User: The target is a pyridoxamine 5'-phosphate oxidase putative domain-containing protein from Actinomycetota.
Target sequence: MSVRIDPTQVAGAVARRPFAYVITVSSDDGPHVRAVVAQWLGESFVARVGRRTTNNVEETGTATIVWPPLSVGERRHEYDDHTVIADCSAKCRDNGDSHELTAKPKGAVWHRPAK
Starting minibinder: EEIEFAAVLVRLDEDGEIETAYLFIRTEDSVQLFPVEVEPLEDPDTGEVTFEYGGREYSATIVFEDDDAVVRLVR

Folding the sequences together gives this model.
């Protein structure tokens, strides 16, 4: 079950979430997943990623970011048991051994998993 | 409705063991996320997830490379 989040409100929605997953796809390989700490800077999330994420983003210009629910003991509010899923336009910078993802949310939802 | 892709989202503990795992399913019209158990295989860098979607059974092989995961869906 999914409830829409306005893209401009995603940063507030995930402010208490300590980490996220970046999912990227390519035409040749299956999906690739990397756990990240995503920081909101202006109008985009920024995160450190690796070579596979960078290559996939260079091919597609997109990424999906998933913030899992808060742990049961940390839940205080109505949507704390929901996952946040954001579809983003994305780009990466290559600084030698480190890569930086910049991902701008284009659409997002509160998602409550089925049992 | 056909799966465009599926991914497994894992969190490891400090010993490198899977602490939690979720199955992410994307179709043309939707996304869904389920808690899931990853079955270890003989190769320590691989695991398997089986699931049902749309009346069909699927399996996915997860290959861990460094700190990332690559998922290959097999029916």
């Amino acid at each position: 079950m999914s409830v829409r989040i306005d893209p401009t409100q995603v940063a507030g929605a995930v402010a208490r979430r300590p980490f996220a997953y970046v999912i990227t796809v390519s035409s040749d390989d299956g999906p690739h997943v990397r756990a990240v700490v995503a920081q909101w800077l202006g109008e985009s999330f920024v995160a450190r990623v690796g070579r596979r994420t960078t290559n996939n983003v260079e091919e597609t210009g997109t990424a999906t970011i998933v913030w899992p629910p808060l742990s049961v003991g940390e839940r205080r509010h109505e949507y704390d048991d929901h996952t946040v899923i954001a579809d983003c336009s994305a780009k990466c910078r290559d600084n030698g051994d480190s890569h930086e993802l910049t991902a701008k949310p284009k659409g997002a939802v509160w998602h409550r998993p089925a049992k | 409705e056909e799966i465009e892709f599926a991914a497994v989202l894992v969190r490891l503990d400090e010993d490198g063991e899977i602490e939690t795992a979720y199955l992410f399913i994307r179709t043309e019209d939707s996304v869904q996320l389920f808690p899931v158990e990853v079955e270890p295989l003989e190769d320590p860098d691989t695991g398997e997830v089986t699931f049902e979607y749309g009346g069909r059974e699927y399996s996915a092989t997860i290959v861990f490379e460094d700190d990332d995961a690559v998922v290959r869906l097999v029916r």

Advisor: The structures and binding effects described here, however plausible, are computed rather than measured.

User: Does changing the binder's phenylalanine 5 to tyrosine do anything to binding at all?

Advisor: Yes, it is predicted to strengthen it. Both rings rest against the target's Ile23, Val25 and Pro31, so the contacts don't explain the gain. This mutant becomes the best design so far, on which the next change is made.

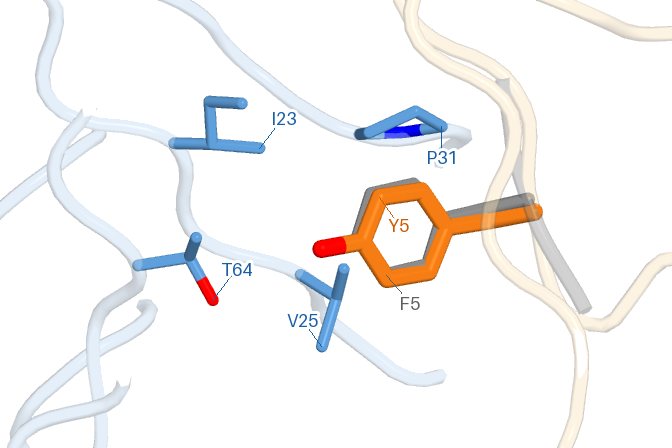
Phenylalanine 5 to tyrosine, with the old side chain gray, the new one orange, and target Ile23, Val25, Pro31 and Thr64 blue. Only one of the repeated predictions is pictured each time, with dashes for its possible hydrogen bonds; the description keeps to bonds found in a majority of the models.

User: Is binding diminished with valine 10 to isoleucine plus arginine 26 to glutamine?

Advisor: Yes, predicted binding is greatly diminished. Binder Val10 had a backbone hydrogen bond to target Tyr21, and Arg26 a salt bridge to target Asp87. The mutant cannot be placed reliably. Losing the charge pair may matter, but the two changes can't be separated.

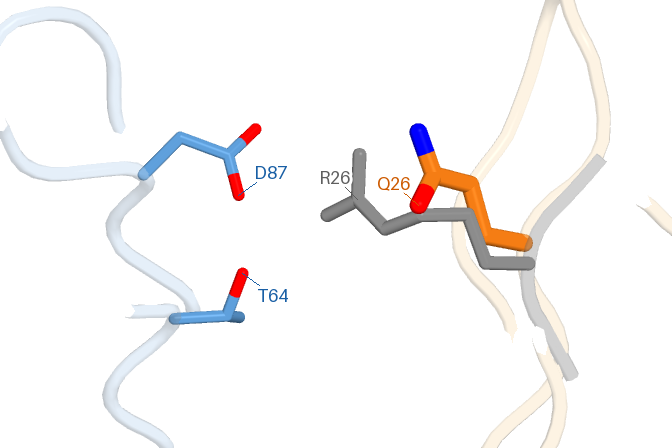
Arginine 26 to glutamine, overlaid on the earlier design's pose, with target Thr64 and Asp87.

User: Say we change alanine 6 to glutamine. Gain, loss, or no real change?

Advisor: A predicted loss. Either residue only grazes target Pro31, so the contacts offer no explanation.

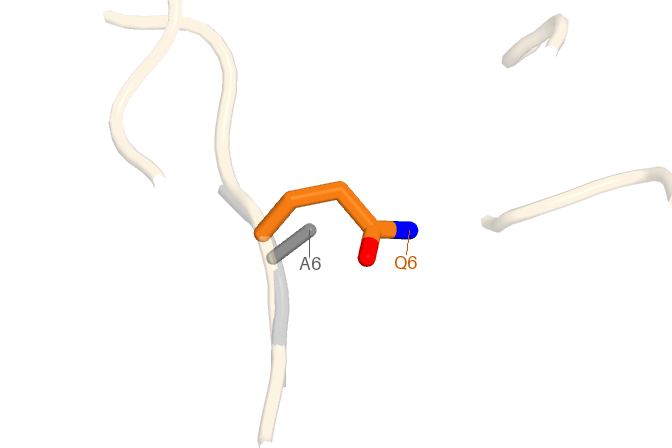
Alanine 6 to glutamine, with no target residue near enough to draw.

User: True or false: leucine 9 to isoleucine strengthens binding.

Advisor: False; modelled binding gets weaker. Leucine, on the binder's first strand, touches target Tyr21, Ile23, Val33 and Val66. Isoleucine keeps only Tyr21 and Val66, and binder Val10 loses its backbone hydrogen bond. Branching nearer the backbone probably limits its reach across this hydrophobic patch.

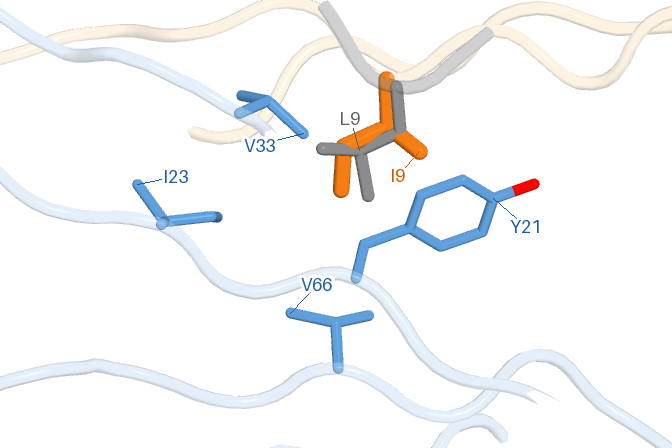
Leucine 9 to isoleucine, with target Tyr21, Ile23, Val33 and Val66.

User: Does alanine 7 to glycine, together with phenylalanine 24 to tyrosine, affect binding?

Advisor: Yes, it is predicted to weaken it severely. Binder Ala7 sat against target Ile23 and Pro31, and Phe24 against target Ile23, Thr64, Val66 and Ile85; the mutant has no dependable placement. Glycine may loosen the strand, or the hydroxyl may suit that largely nonpolar surface poorly.

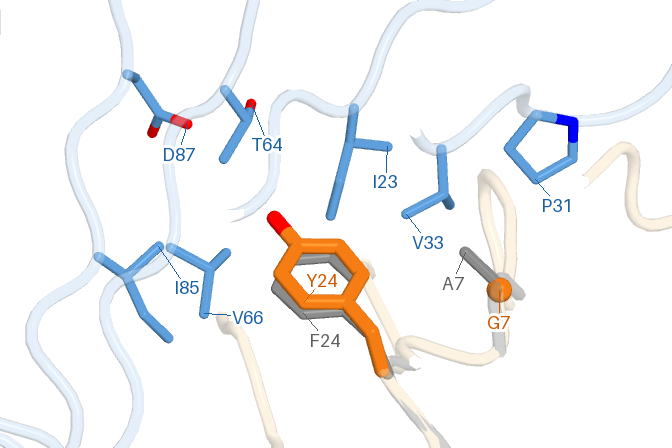
Alanine 7 to glycine and phenylalanine 24 to tyrosine, with target residues including Ile23, Pro31, Thr64, Val66 and Ile85.

User: Is binding diminished in the glutamate 65 to tryptophan mutant?

Advisor: Yes, in the prediction. Tryptophan lies against target Arg52, where glutamate formed a salt bridge, and binder Arg72 also loses its bridge to target Asp29. Packing apparently cannot replace those charge pairs.

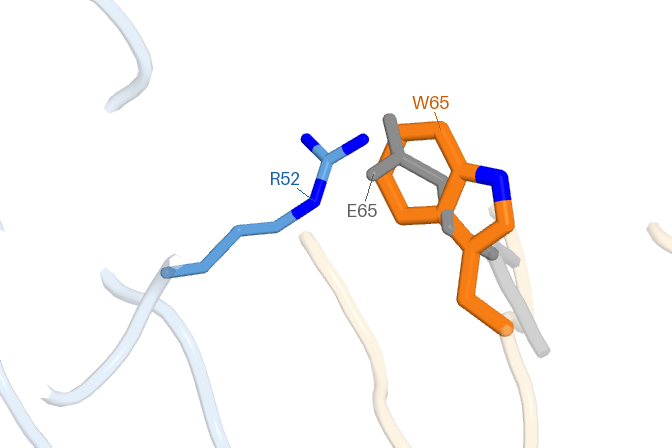
Glutamate 65 to tryptophan, with target Arg52.

User: Suppose we change glutamine 32 to threonine. Gain, loss, or neither?

Advisor: No real change is expected. Glutamine only brushes target His111, and threonine brushes His111 and Ala114, so little seems at stake. Glutamine stays.

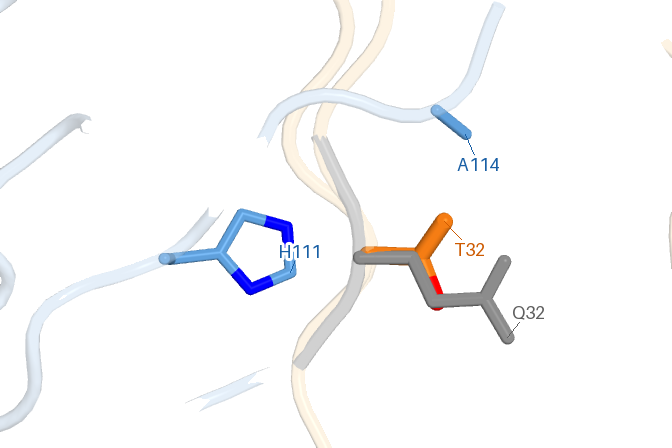
Glutamine 32 to threonine, with target His111 and Ala114.

User: True or false: alanine 6 to histidine with valine 31 to tyrosine strengthens binding.

Advisor: False; computed binding weakens. Position 6 still hardly meets target Pro31. Binder Val31 skimmed target Ile85 and His111, whereas tyrosine presses on Ile85 and Val109. The added contact doesn't explain the loss, and either change could be responsible.

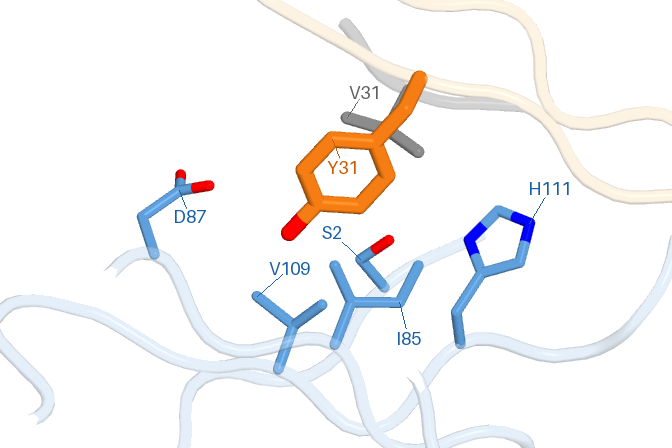
Valine 31 to tyrosine, with target Ser2, Ile85, Asp87, Val109 and His111.

User: Does tyrosine 5 to isoleucine, plus valine 10 to alanine, do anything?

Advisor: Yes, it weakens predicted binding. Isoleucine keeps target Val25 and Pro31 but loses Ile23, while alanine lacks the backbone hydrogen bond to target Tyr21. The missing ring may be the cost, though this pair alone cannot show that.

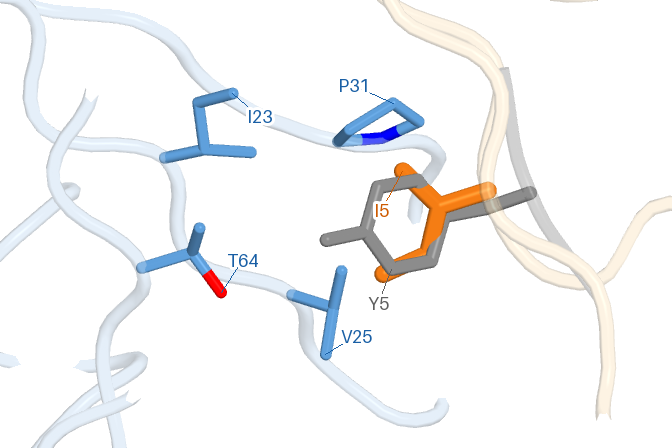
Tyrosine 5 to isoleucine, with target Ile23, Val25, Pro31 and Thr64.

User: Is binding diminished by leucine 9 to phenylalanine with alanine 69 to aspartate?

Advisor: No, it is predicted to stay about the same, though the binder shifts. Phenylalanine keeps target Tyr21 and Val33, trading Ile23 and Val66 for Ala35. Position 69 loses its backbone pairing with target Val33.

Elsewhere, binder Phe24 exchanges target Ile85 for Tyr21 and Val33, and binder Ser30 gains target His111. Binder Val10 loses its bond to target Tyr21, and binder Leu33 leaves target Thr83. Gains and losses may cancel, and neither change is kept.

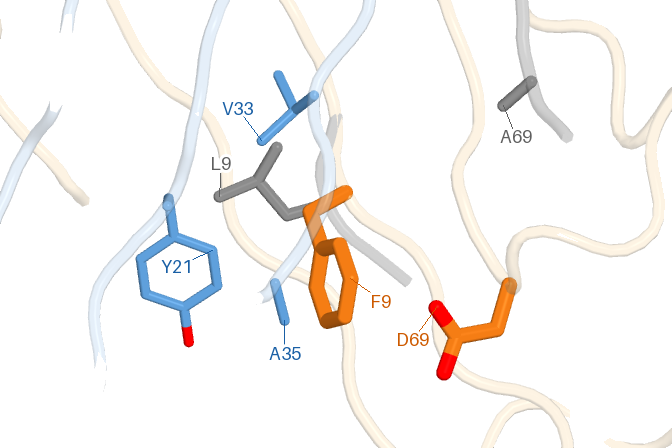
Leucine 9 to phenylalanine and alanine 69 to aspartate, with the old binder overlaid on the new pose beside target Tyr21, Val33 and Ala35.

User: Say we change aspartate 68 to arginine. Gain, loss, or no real change?

Advisor: A computed loss. Aspartate hydrogen-bonds to target His32 and forms a salt bridge with target Arg34. Arginine merely leans on His32, and binder Arg72 loses its bridge to target Asp29. A positive charge beside Arg34 is probably unfavorable.

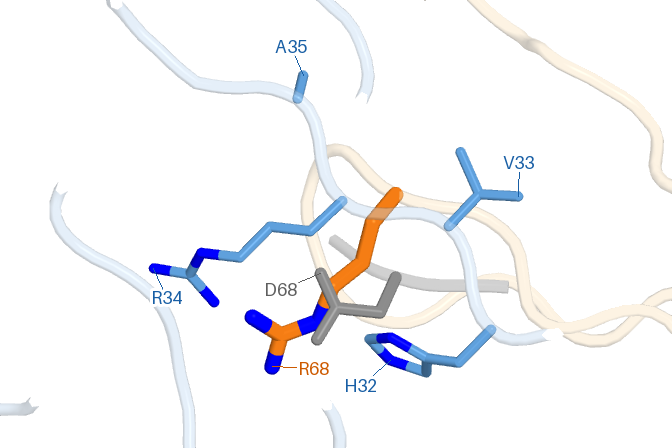
Aspartate 68 to arginine, with target His32, Val33, Arg34 and Ala35.

User: True or false: valine 31 to alanine with leucine 33 to alanine strengthens binding.

Advisor: True, predicted binding improves. Ala31 settles onto target Ile85, which valine only skimmed, and position 33 trades packing against target Thr83 for a backbone hydrogen bond to His111. Binder Tyr22 gains target Pro68 and Pro69, and binder Gln32 now rests on His111. Smaller side chains may let the third strand approach more closely. Both changes join Tyr5 in the best design so far.

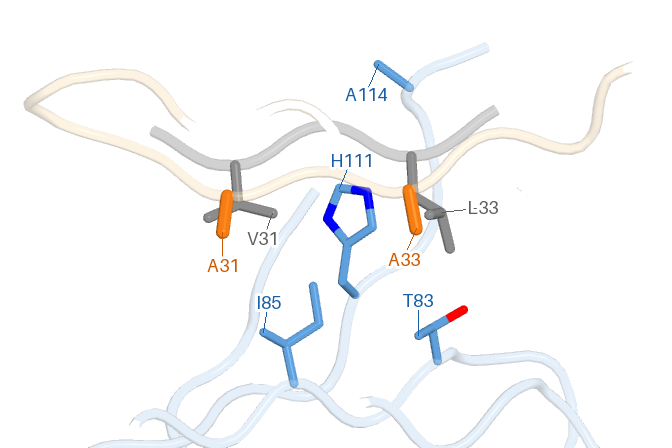
Valine 31 to alanine and leucine 33 to alanine, with target Thr83, Ile85, His111 and Ala114.

User: Does leucine 9 to methionine do anything to binding?

Advisor: Not really, it's neutral in the prediction. Methionine gives up target Ile23 but holds Tyr21, Val33 and Val66. Reaching Val33 may be what counts, since phenylalanine also does and isoleucine doesn't. Leucine stays.

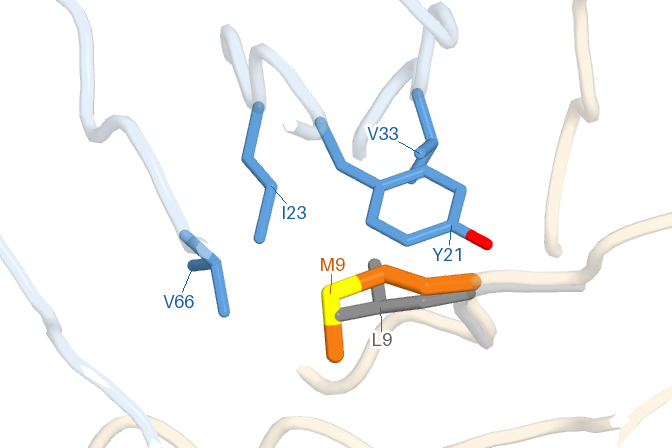
Leucine 9 to methionine, with target Tyr21, Ile23, Val33 and Val66.

User: Is binding diminished by valine 10 to alanine alone?

Advisor: No; modelled binding is enhanced, and the change is kept. The backbone hydrogen bond to target Tyr21 goes, but binder Arg11 gains contact with target Ala35, which may outweigh it. This points to tyrosine 5 to isoleucine as the problem in the earlier pair, though the surrounding design differs.

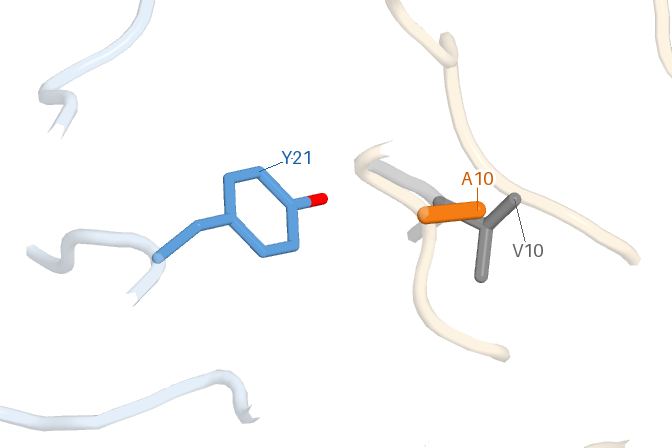
Valine 10 to alanine, with target Tyr21.

User: Say we combine alanine 69 to valine with valine 71 to threonine. Gain, loss, or neither?

Advisor: A predicted gain, and both are carried forward. On the binder's sixth strand, position 69 keeps its backbone pairing with target Val33. Thr71 bonds backbone to backbone with target Pro31, where valine only grazed Asp29 and Pro31, and binder Val70 gains target His32. Both new residues favor strands, so together they may steady this pairing.

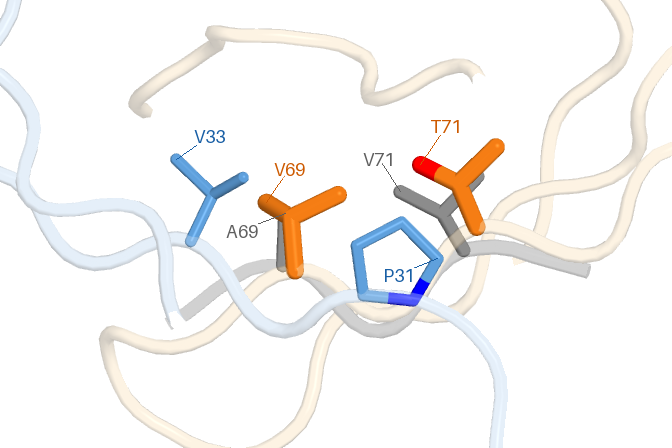
Alanine 69 to valine and valine 71 to threonine, with target Pro31 and Val33.

User: True or false: glutamine 32 to threonine strengthens binding in this design.

Advisor: False; predicted binding is essentially unchanged. Packing against target His111 gives way to a hydrogen bond with it, apparently an even trade. Glutamine stays.

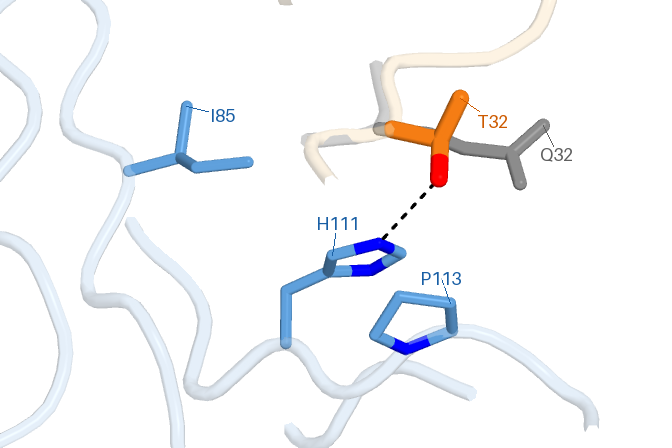
Glutamine 32 to threonine, with target Ile85, His111 and Pro113.

User: Which design is best overall?

Advisor: The one carrying Tyr5, Ala10, Ala31, Ala33, Val69 and Thr71. It is predicted to bind far better than the start, with a confidently modelled interface.
Final sequence: EEIEYAAVLARLDEDGEIETAYLFIRTEDSAQAFPVEVEPLEDPDTGEVTFEYGGREYSATIVFEDDDVVTRLVR

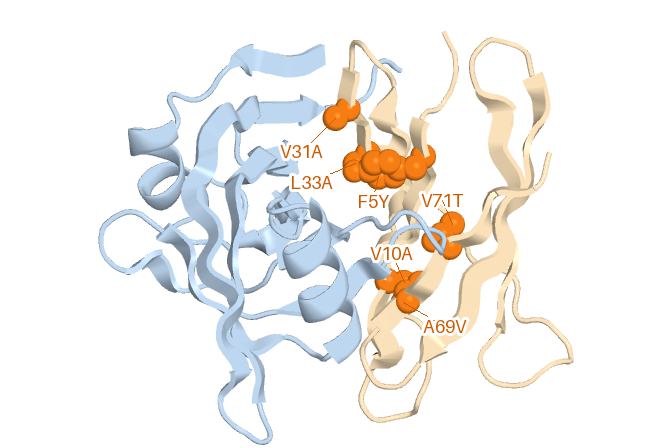
The final complex, with the target pale blue, the binder pale orange, and side chains that differ from the start as orange spheres.

User: What does this target want from a binder?

Advisor: The predictions favor hydrophobic cover for the target's Tyr21, Ile23, Val25, Pro31, Val33, Val66 and Ile85. The binder supplies it with tyrosine at 5, alanine at 7, leucine or methionine at 9, and phenylalanine at 24. They also favor alanine at 10, alanines together at 31 and 33, and Val69 with Thr71 pairing along the target's backbone.

Around these, they favor complementary charges: binder Arg26 with target Asp87, binder Glu65 with target Arg52, binder Asp67 and Asp68 with target Arg34, and binder Arg72 with target Asp29.

They argue against removing or reversing the binder's charges at 65 and 68, against isoleucine at 9 and probably 5, and against larger residues at 6. The biggest predicted losses come from two pairs, Ile10 with Gln26 and Gly7 with Tyr24, although no single change within them can be blamed.